# Fitting an antibody Fv to an insect DRBM domain

A phenylalanine on a loop, just ahead of a helix, was the landmark of this site, touched by both chains of the starting antibody. The target was a DRBM domain-containing protein from the insect group Neoptera, and the sequence may represent only one of its domains. All structures and binding effects here were model predictions, which experiments might not bear out.

Target: MLQSAVLKVQTFNYVQFLQEIASEQQFEVTYVDIEEKTITGKCQCLVQLSTLPVAVCHGQGGTSKEAQTEAALHALEYLKIMTRK

Starting Fv: VH: QVQLVQSGGEVKKPGASVKVSCKASGYKFTYLSFSWVRQAPGQGLEWMGWINAYDDTTKYAQKVQGRVSMTIDTHTSTANMELRSLRSDDTAVYYCAKLFGASSDDSSYYGINVWGQGTTVTVSS VL: DVVMTQSPLSLPVTLGQPASISCRSSQSLVDNPFLSPVSWFQQRPGQSPRRLIYKDILQRSGVPDRFSGSGSGTDFTLKISRVEAEDVGVYYCMQGYQTPLTFGGGTKVEIK

Here is the predicted structure of the unmutated complex.
Amino acid sequence: MLQSAVLKVQTFNYVQFLQEIASEQQFEVTYVDIEEKTITGKCQCLVQLSTLPVAVCHGQGGTSKEAQTEAALHALEYLKIMTRK
Amino acid sequence: QVQLVQSGGEVKKPGASVKVSCKASGYKFTYLSFSWVRQAPGQGLEWMGWINAYDDTTKYAQKVQGRVSMTIDTHTSTANMELRSLRSDDTAVYYCAKLFGASSDDSSYYGINVWGQGTTVTVSS
Amino acid sequence: DVVMTQSPLSLPVTLGQPASISCRSSQSLVDNPFLSPVSWFQQRPGQSPRRLIYKDILQRSGVPDRFSGSGSGTDFTLKISRVEAEDVGVYYCMQGYQTPLTFGGGTKVEIK
């Protein structure tokens, strides 16, 4: 067992949580898969938040689902920074 | 903001059933999950279970398993809880509540961010 | 089941002074940068419970800044930095880490 960044990133359902934040804060979440792979062959995904201003975050991973998850994590990190007092 | 409005109070005899409804507004209904929590007079809070409006999946507390049914009506944006074979110790205020949070591999991080106003159910002979 | 033990059961407080409520879990609850495994609720007389504490990513509409939550592992604390008359009521912790969701027994806050 490690309380590591790996546990935080890979085990927590960031996609689910981002939707919870969206319902609480009254915005919409839209995922767009990018057809092109990265230089290292990874899937890519963008997530758009209908916030004011609109936010767009990127993720990548070995599968489309992993790319979506990383995009959601980056969106949550963005939201954490933007709501910090 | 999500708002939850519950059906009115009821008086029931032992052995009867009760159905408490919970109408949600303020966000797309199918993105919501609902927890049901009850509070006996002068007592603390007891979790009964939850339901996901997206796919109607449920989880019931073991204590009420077999007597409770939680359902969703997307047409009316309403979550329902039915408790059967009522006993006097089922007398309580019943709350619907908006579940929020996310799962993890071995655990979860669930909370409740919105509570209904409560529905008093009295079971007496 | 995870047992949540709340203390004190009764907390007489002086207006304007700080207050602290403790909640202990029967097993370790692993914290998360986005969500605490423990939530706090306030129930004023005759009302339904209301949430008090989220992690800093969530907006806490209608919850005064004088409420704060802390803790990890088995020990969790709700603090009120300066008690006001409207803070009278019963306070509950809840763990959302494992089903069944379980609540502490409550702490009744009263003005001296």
């Amino acid at each position: 067992m490690l309380q590591s960044a790996v546990l935080k990133v890979q085990t927590f359902n960031y996609v689910q949580f981002l939707q919870e934040i969206a319902s609480e804060q009254q915005f919409e979440v839209t995922y767009v898969d990018i057809e092109e792979k990265t230089i290292t062959g990874k899937c890519q995904c963008l997530v758009q938040l209908s916030t004011l201003p609109v936010a767009v975050c990127h993720g990548q991973g070995g599968t489309s689902k992993e790319a979506q998850t990383e995009a959601a994590l980056h969106a949550l990190e963005y939201l954490k920074i933007m709501t910090r007092k | 903001q999500v708002q939850l409005v519950q059906s009115g109070g009821e008086v029931k005899k032992p052995g009867a059933s009760v159905k408490v409804s919970c109408k949600a507004s303020g966000y797309k209904f199918t993105y919501l999950s609902f927890s049901w929590v009850r509070q006996a007079p002068g007592q603390g809070l007891e979790w009964m279970g939850w339901i996901n409006a997206y796919d109607d999946t449920t989880k019931y507390a073991q204590k009420v398993q077999g007597r409770v049914s939680m359902t969703i009506d997307t047409h009316t944006s309403t979550a329902n809880m039915e408790l059967r074979s009522l006993r006097s110790d089922d007398t309580a205020v019943y709350y619907c509540a908006k579940l929020f949070g996310a799962s993890s591999d071995d655990s979860s991080y669930y909370g409740i961010n919105v509570w209904g106003q409560g529905t008093t159910v009295t079971v007496s002979s | 089941d995870v047992v949540m033990t709340q203390s004190p059961l009764s907390l007489p407080v002086t207006l304007g002074q700080p207050a602290s409520i403790s909640c202990r879990s029967s097993q370790s609850l692993v914290d998360n940068p986005f969500l605490s495994p423990v939530s706090w609720f306030q129930q004023r007389p005759g009302q339904s419970p209301r949430r008090l504490i989220y992690k800093d990513i969530l907006q806490r509409s209608g919850v005064p800044d004088r409420f704060s939550g802390s803790g990890s592992g088995t020990d969790f604390t709700l603090k009120i930095s300066r008690v006001e008359a409207e803070d009278v009521g019963v306070y509950y912790c809840m763990q959302g880490y494992q089903t069944p969701l379980t609540f502490g027994g409550g702490t009744k806050v009263e003005i001296k």

HC and LC mark the antibody's heavy and light chains, each numbered sequentially rather than by an antibody scheme. The landmark was target F12. A script chose the replacements, and each step was built on and compared with the running best, initially the starting Fv.

## 1. HC A102V and HC S104D

Both replacements lay in CDR-H3, where HC A102 rested against target F12, Q16 and F17, and HC S104 hydrogen-bonded to target T11. Predicted binding was greatly reduced, and the pair was discarded. The valine touched target N13 instead, the aspartate only grazed target K8, and HC S103 lost hydrogen bonds to target N13 and Q16. Either replacement could have unseated the loop.

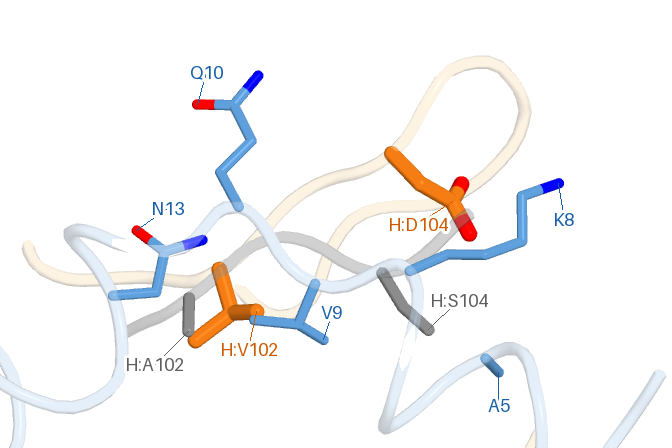
HC A102V and S104D near target K8 and N13, with old side chains gray, new ones orange and target residues blue. Only one of the repeated predictions is pictured each time, with dashes for its possible hydrogen bonds; the discussion ignores those that don't recur across predictions.

## 2. HC Y27V, HC K98I and LC L35Y

HC Y27 in CDR-H1 hydrogen-bonded to target Q19 and F27 and lay along A22, S23 and Q26. HC K98 in CDR-H3 formed a salt bridge with target E20, while LC L35 in CDR-L1 touched target F12 and F17. Predicted binding was sharply reduced, and no reliable complex emerged. Lost polar partners or crowding by the new tyrosine were both plausible causes.

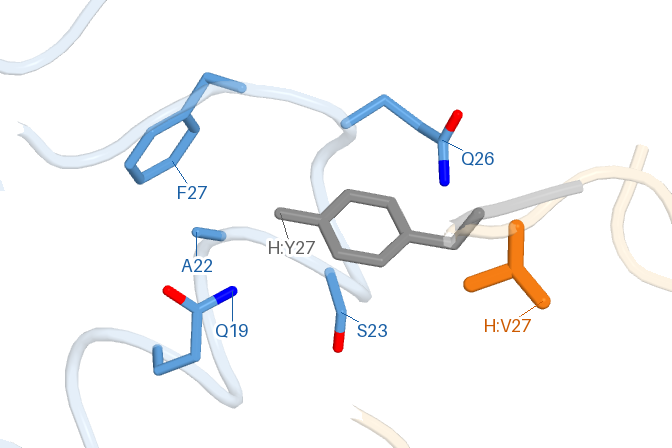
HC Y27V laid onto the earlier pose, beside target Q19, S23 and Q26.

## 3. HC D105P and LC D56N

HC D105 in CDR-H3 leaned on target T11, and LC D56 in CDR-L2 brushed target K80 and T83. The pair left predicted binding much reduced, with the pose uncertain. Proline may have constrained the loop, or the neutral asparagine may have given up an attraction to the target lysine.

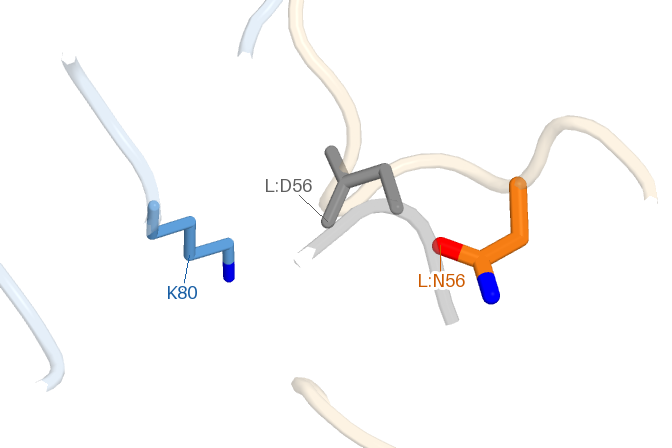
LC D56N laid onto the earlier pose, near target K80.

## 4. HC T57D

HC T57 in CDR-H2 had no steady contact with the target. Predicted binding was improved, and HC T57D entered the running best. The aspartate found no steady partner either, and the hydrogen bond from HC S104 to target T11 disappeared, so the contacts did not explain the gain.

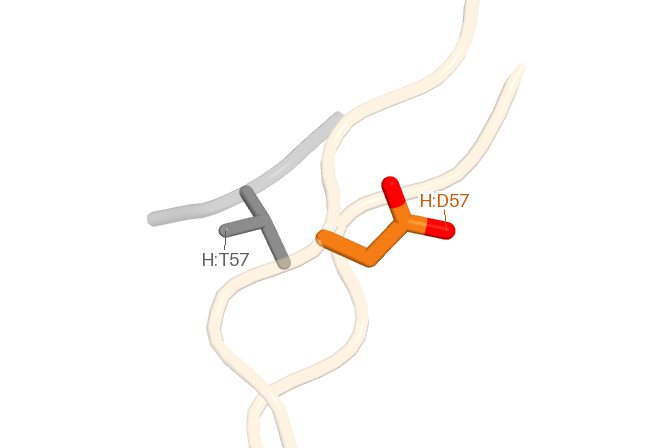
HC T57D, with no target residue close enough to draw.

## 5. HC Y109K

In CDR-H3, the ring of HC Y109 lay against target F12. With lysine there, predicted binding was severely reduced and the antibody could not be placed reliably. A flexible, charged side chain was probably a poor substitute for a broad aromatic surface beside phenylalanine.

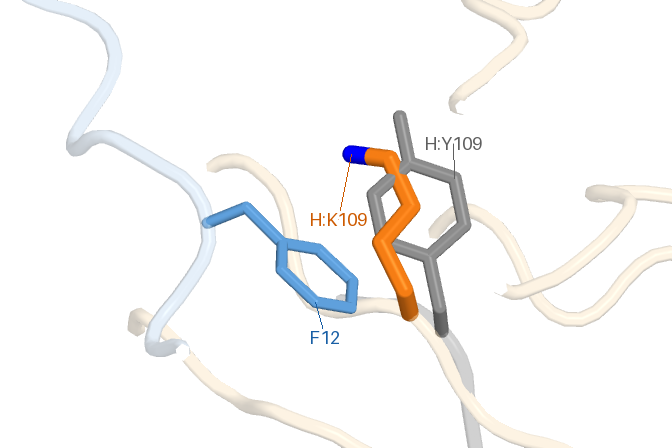
HC Y109K beside target F12.

## 6. HC D106S

HC D106, also in CDR-H3, made no lasting target contact. Predicted binding was greatly reduced. The serine made none either, but the pose shifted: CDR-H3 gained backbone hydrogen bonds to target T11, N13 and E20, while CDR-H1 lost contacts with target A22 and Q26. The aspartate may have helped indirectly, through loop shape or charge.

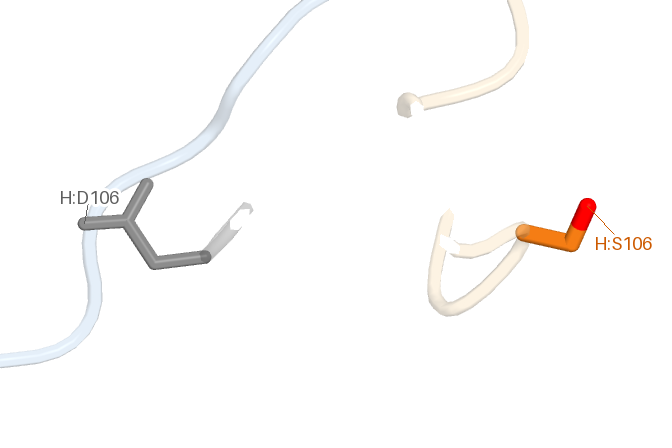
HC D106S, with the old binder laid onto the new pose and no target residue close enough to draw.

## 7. HC N52L, HC Y110F and LC F34Y

HC N52 in CDR-H2 skimmed target Q16, to which HC Y110 in CDR-H3 hydrogen-bonded. LC F34 in CDR-L1 nestled among target F12, Y14, F17, L73 and L76. Together, the replacements reduced predicted binding and were dropped.

The leucine had no steady contact, and HC F110, lacking a hydroxyl, lost the bond to target Q16. LC Y34 gained a bond to target E77 but left L76. The new polar contact apparently did not offset the losses, though no replacement was tested alone.

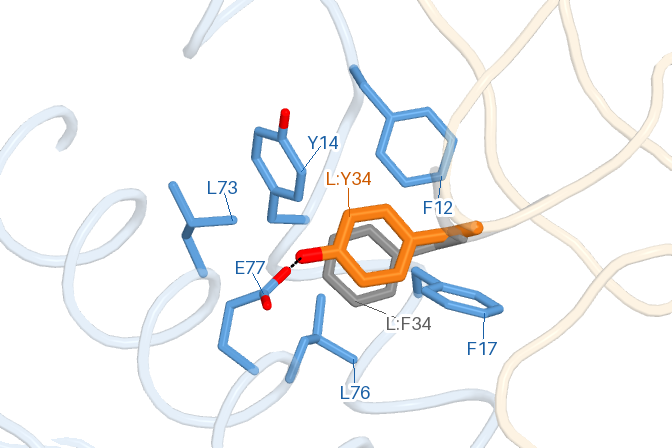
LC F34Y among target F12, Y14, F17, L73, L76 and E77.

## 8. HC D105G and LC L35I

HC D105 now hydrogen-bonded to target T11 through both backbone and side chain, and LC L35 still touched target F12 and F17. This step improved predicted binding, and both replacements were carried forward.

Glycine kept a backbone bond to target T11, and isoleucine kept both aromatic partners. HC S104 also settled against target F12 and bonded to its backbone, while the LC P33 backbone bonded to target K80. Glycine's freedom or isoleucine's different branching may have let the loops sit closer.

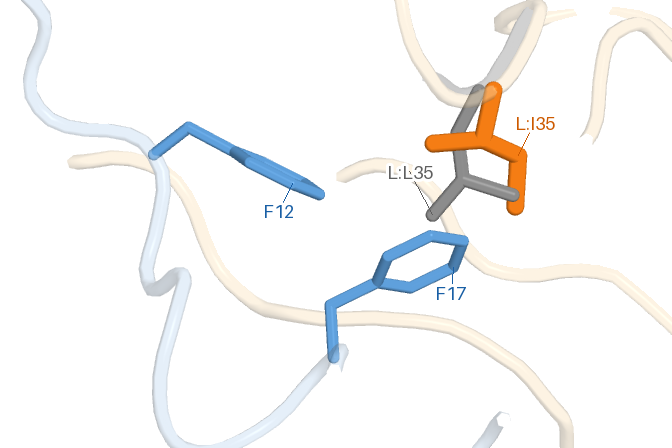
LC L35I against target F12 and F17.

## 9. HC N52R, HC S107N and LC Q59D

HC N52 only grazed target Q16, HC S107 in CDR-H3 had no steady partner, and LC Q59 in CDR-L2 hydrogen-bonded to target K85. Predicted binding was improved, so all three joined the running best.

Neither new HC residue held a steady contact, and the aspartate merely brushed target Q25. Elsewhere, HC T30 met target Q19, HC F100 met target E24 and LC N32 met target V9, while HC Y27 lost contacts. The benefit seemed indirect and could not be assigned to one replacement.

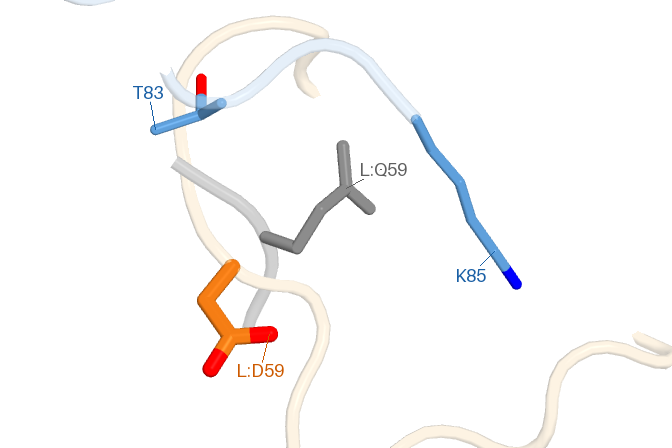
LC Q59D near target T83 and K85.

## 10. HC A102T

The methyl group of HC A102 sat among target F12, Q16 and F17. Threonine reduced predicted binding. It kept both phenylalanines and hydrogen-bonded to the backbone of target N13, but it left target Q16, and HC S103 lost its bonds to that glutamine. This lone replacement suggested that a new hydrogen bond was not worth disturbing its neighbor's.

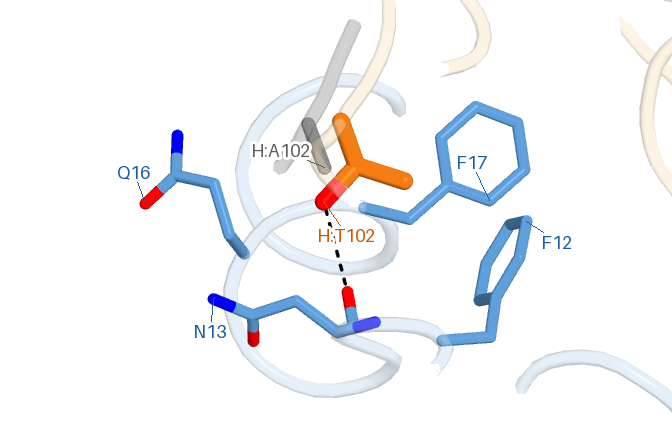
HC A102T among target F12, N13, Q16 and F17.

## 11. HC A102S and HC N113D

HC A102, still against target F12, Q16 and F17, was replaced along with HC N113, a CDR-H3 residue hydrogen-bonded to target E24. The outcome was a large reduction in predicted binding. Serine bonded to target N13 and Q16 but lost F17, and aspartate placed a negative charge beside target E24. Both poorer nonpolar contact and repulsion may have contributed.

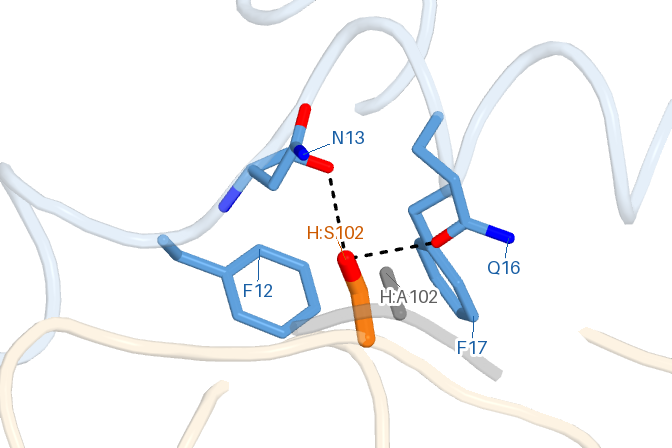
HC A102S among target F12, N13, Q16 and F17.

## 12. HC S104N and LC I35V

HC S104 hydrogen-bonded to target T11 and the F12 backbone, and LC I35 touched target F12 and F17. Predicted binding was markedly reduced. Valine retained both partners, but asparagine only skimmed target T11, and HC S103 lost bonds to target N13 and Q16. As in step 1, a longer side chain at HC 104 may have displaced the loop, though neither step isolated it.

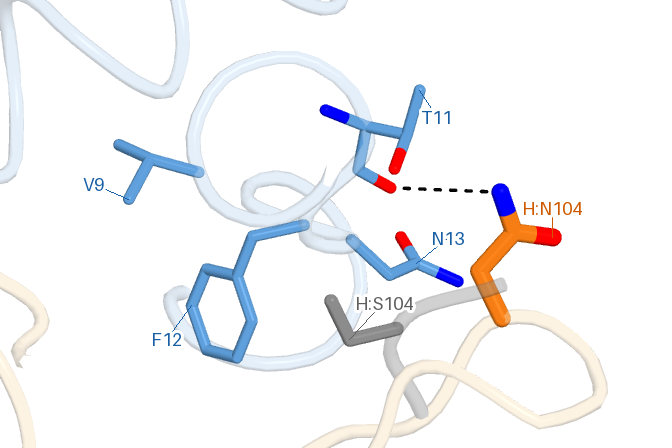
HC S104N near target T11, F12 and N13.

## 13. HC Y109W and LC L58S

HC Y109 lay on target F12, and LC L58 in CDR-L2 lay on target I21. With this pair, predicted binding was reduced. Tryptophan still reached target F12, but serine scarcely touched target I21, and CDR-H3 lost bonds to target T11 and Q16. The larger ring or the lost leucine contact presumably outweighed new CDR-L2 backbone bonds to target E24 and Q25.

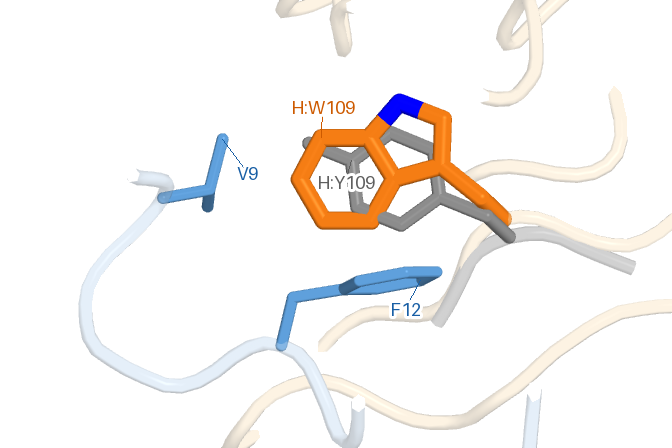
HC Y109W near target V9 and F12.

## 14. HC G105P and LC I35R

HC G105 shared a backbone hydrogen bond with target T11, while LC I35 rested on target F12 and F17. The replacements reduced predicted binding steeply. Proline, which has no backbone NH, touched target T11 without that bond, and HC S104 lost its hold on target T11 and F12. Arginine kept only target F17, and its charge probably suited this nonpolar patch poorly.

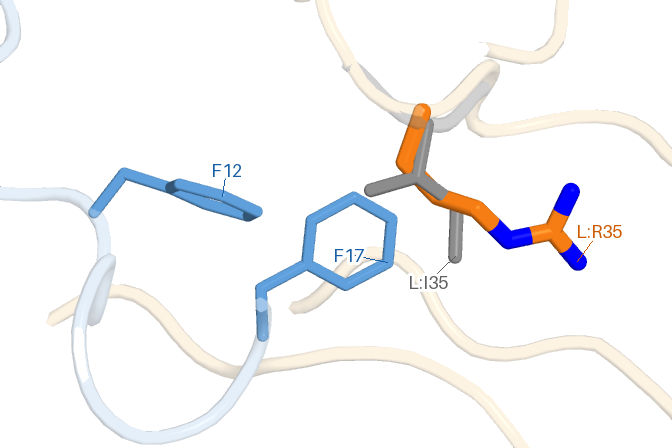
LC I35R beside target F12 and F17.

## 15. HC T30S, HC G101F and LC N32T

HC T30 in CDR-H1 hydrogen-bonded to target Q19, HC G101 in CDR-H3 lay just off target Q16, F17 and E20, and LC N32 in CDR-L1 touched target V9. Predicted binding was drastically reduced, leaving no dependable pose. A large ring where glycine had approached the helix was a likely source of crowding, although the other replacements could not be cleared.

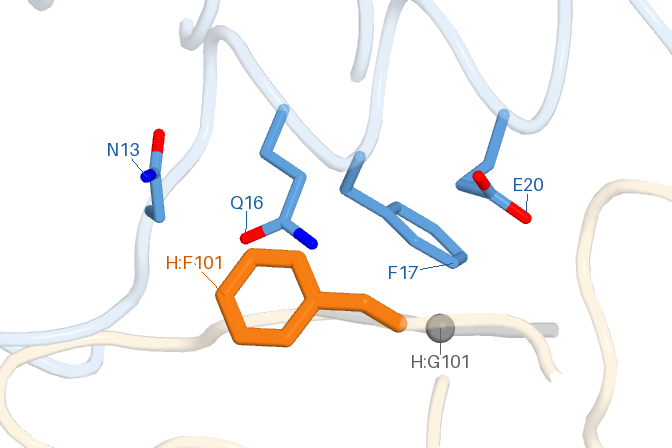
HC G101F laid onto the earlier pose, near target Q16, F17 and E20.

## 16. HC Y27S, HC Y31G and HC G105I

In CDR-H1, HC Y27 touched target Q26 and HC Y31 brushed target Q19, while HC G105 held its backbone bond to target T11. For this set, predicted binding was reduced. Serine only grazed target Q26, and glycine had no steady contact. Isoleucine preserved the backbone bond, but HC S104 lost its bonds to target T11 and F12. Removing the rings or adding bulk to CDR-H3 could each have been costly.

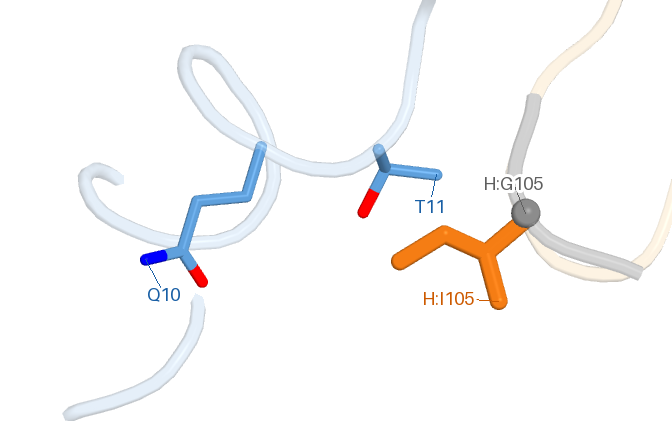
HC G105I beside target Q10 and T11.

## 17. HC Y27N, HC A102P and HC Y110R

HC Y27 rested on target Q26, HC A102 sat among target F12, Q16 and F17, and HC Y110 hydrogen-bonded to target Q16. Predicted binding was heavily reduced. Asparagine only skimmed target S23 and E24, proline left target Q16, and arginine found no steady partner. CDR-H3 also lost bonds to the target T11 and F12 backbones, suggesting that the loop fitted less well.

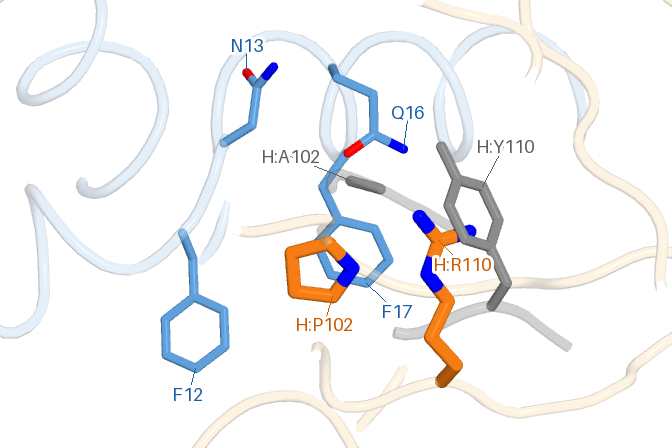
HC A102P and Y110R near target F12, N13, Q16 and F17.

## The resulting design

The best design overall came from step 9. It carried HC N52R, T57D, D105G and S107N with LC L35I and Q59D. Its predicted binding was greatly improved over the start, and its interface was modelled with confidence.

Final Fv: VH: QVQLVQSGGEVKKPGASVKVSCKASGYKFTYLSFSWVRQAPGQGLEWMGWIRAYDDDTKYAQKVQGRVSMTIDTHTSTANMELRSLRSDDTAVYYCAKLFGASSGDNSYYGINVWGQGTTVTVSS VL: DVVMTQSPLSLPVTLGQPASISCRSSQSLVDNPFISPVSWFQQRPGQSPRRLIYKDILDRSGVPDRFSGSGSGTDFTLKISRVEAEDVGVYYCMQGYQTPLTFGGGTKVEIK

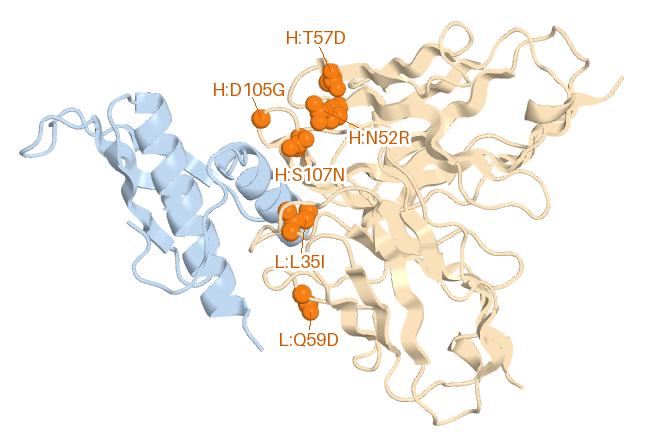
The final complex, with the target pale blue, the binder pale orange and side chains that differ from the start as orange spheres.

## What the predictions favored for this target

The predictions favored nonpolar cover for target F12 and F17, supplied by alanine at HC 102, tyrosine at HC 109 and isoleucine at LC 35. Phenylalanines at HC 100 and LC 34 extended that cover along the helices, with LC I57 against target L76 and L79 and LC L58 against target I21.

Target T11 to N13 and Q16 were best served by small residues and hydrogen bonds: serines at HC 103 and 104, glycine at HC 105 and the hydroxyl of HC Y110. At the margins, HC T30 and N113 offered neutral polar partners to target Q19 and E24, and LC D65 paired with target K85.

Single replacements argued against threonine at HC 102, lysine at HC 109 and serine in place of HC D106, even though that aspartate had no steady contact. Combined replacements argued less firmly against bulk at HC 101 or 104, proline at HC 105, charge at LC 35 and an acid facing target E24. Throughout, the predictions tended to favor preserving the fit of CDR-H3 over adding an isolated hydrogen bond.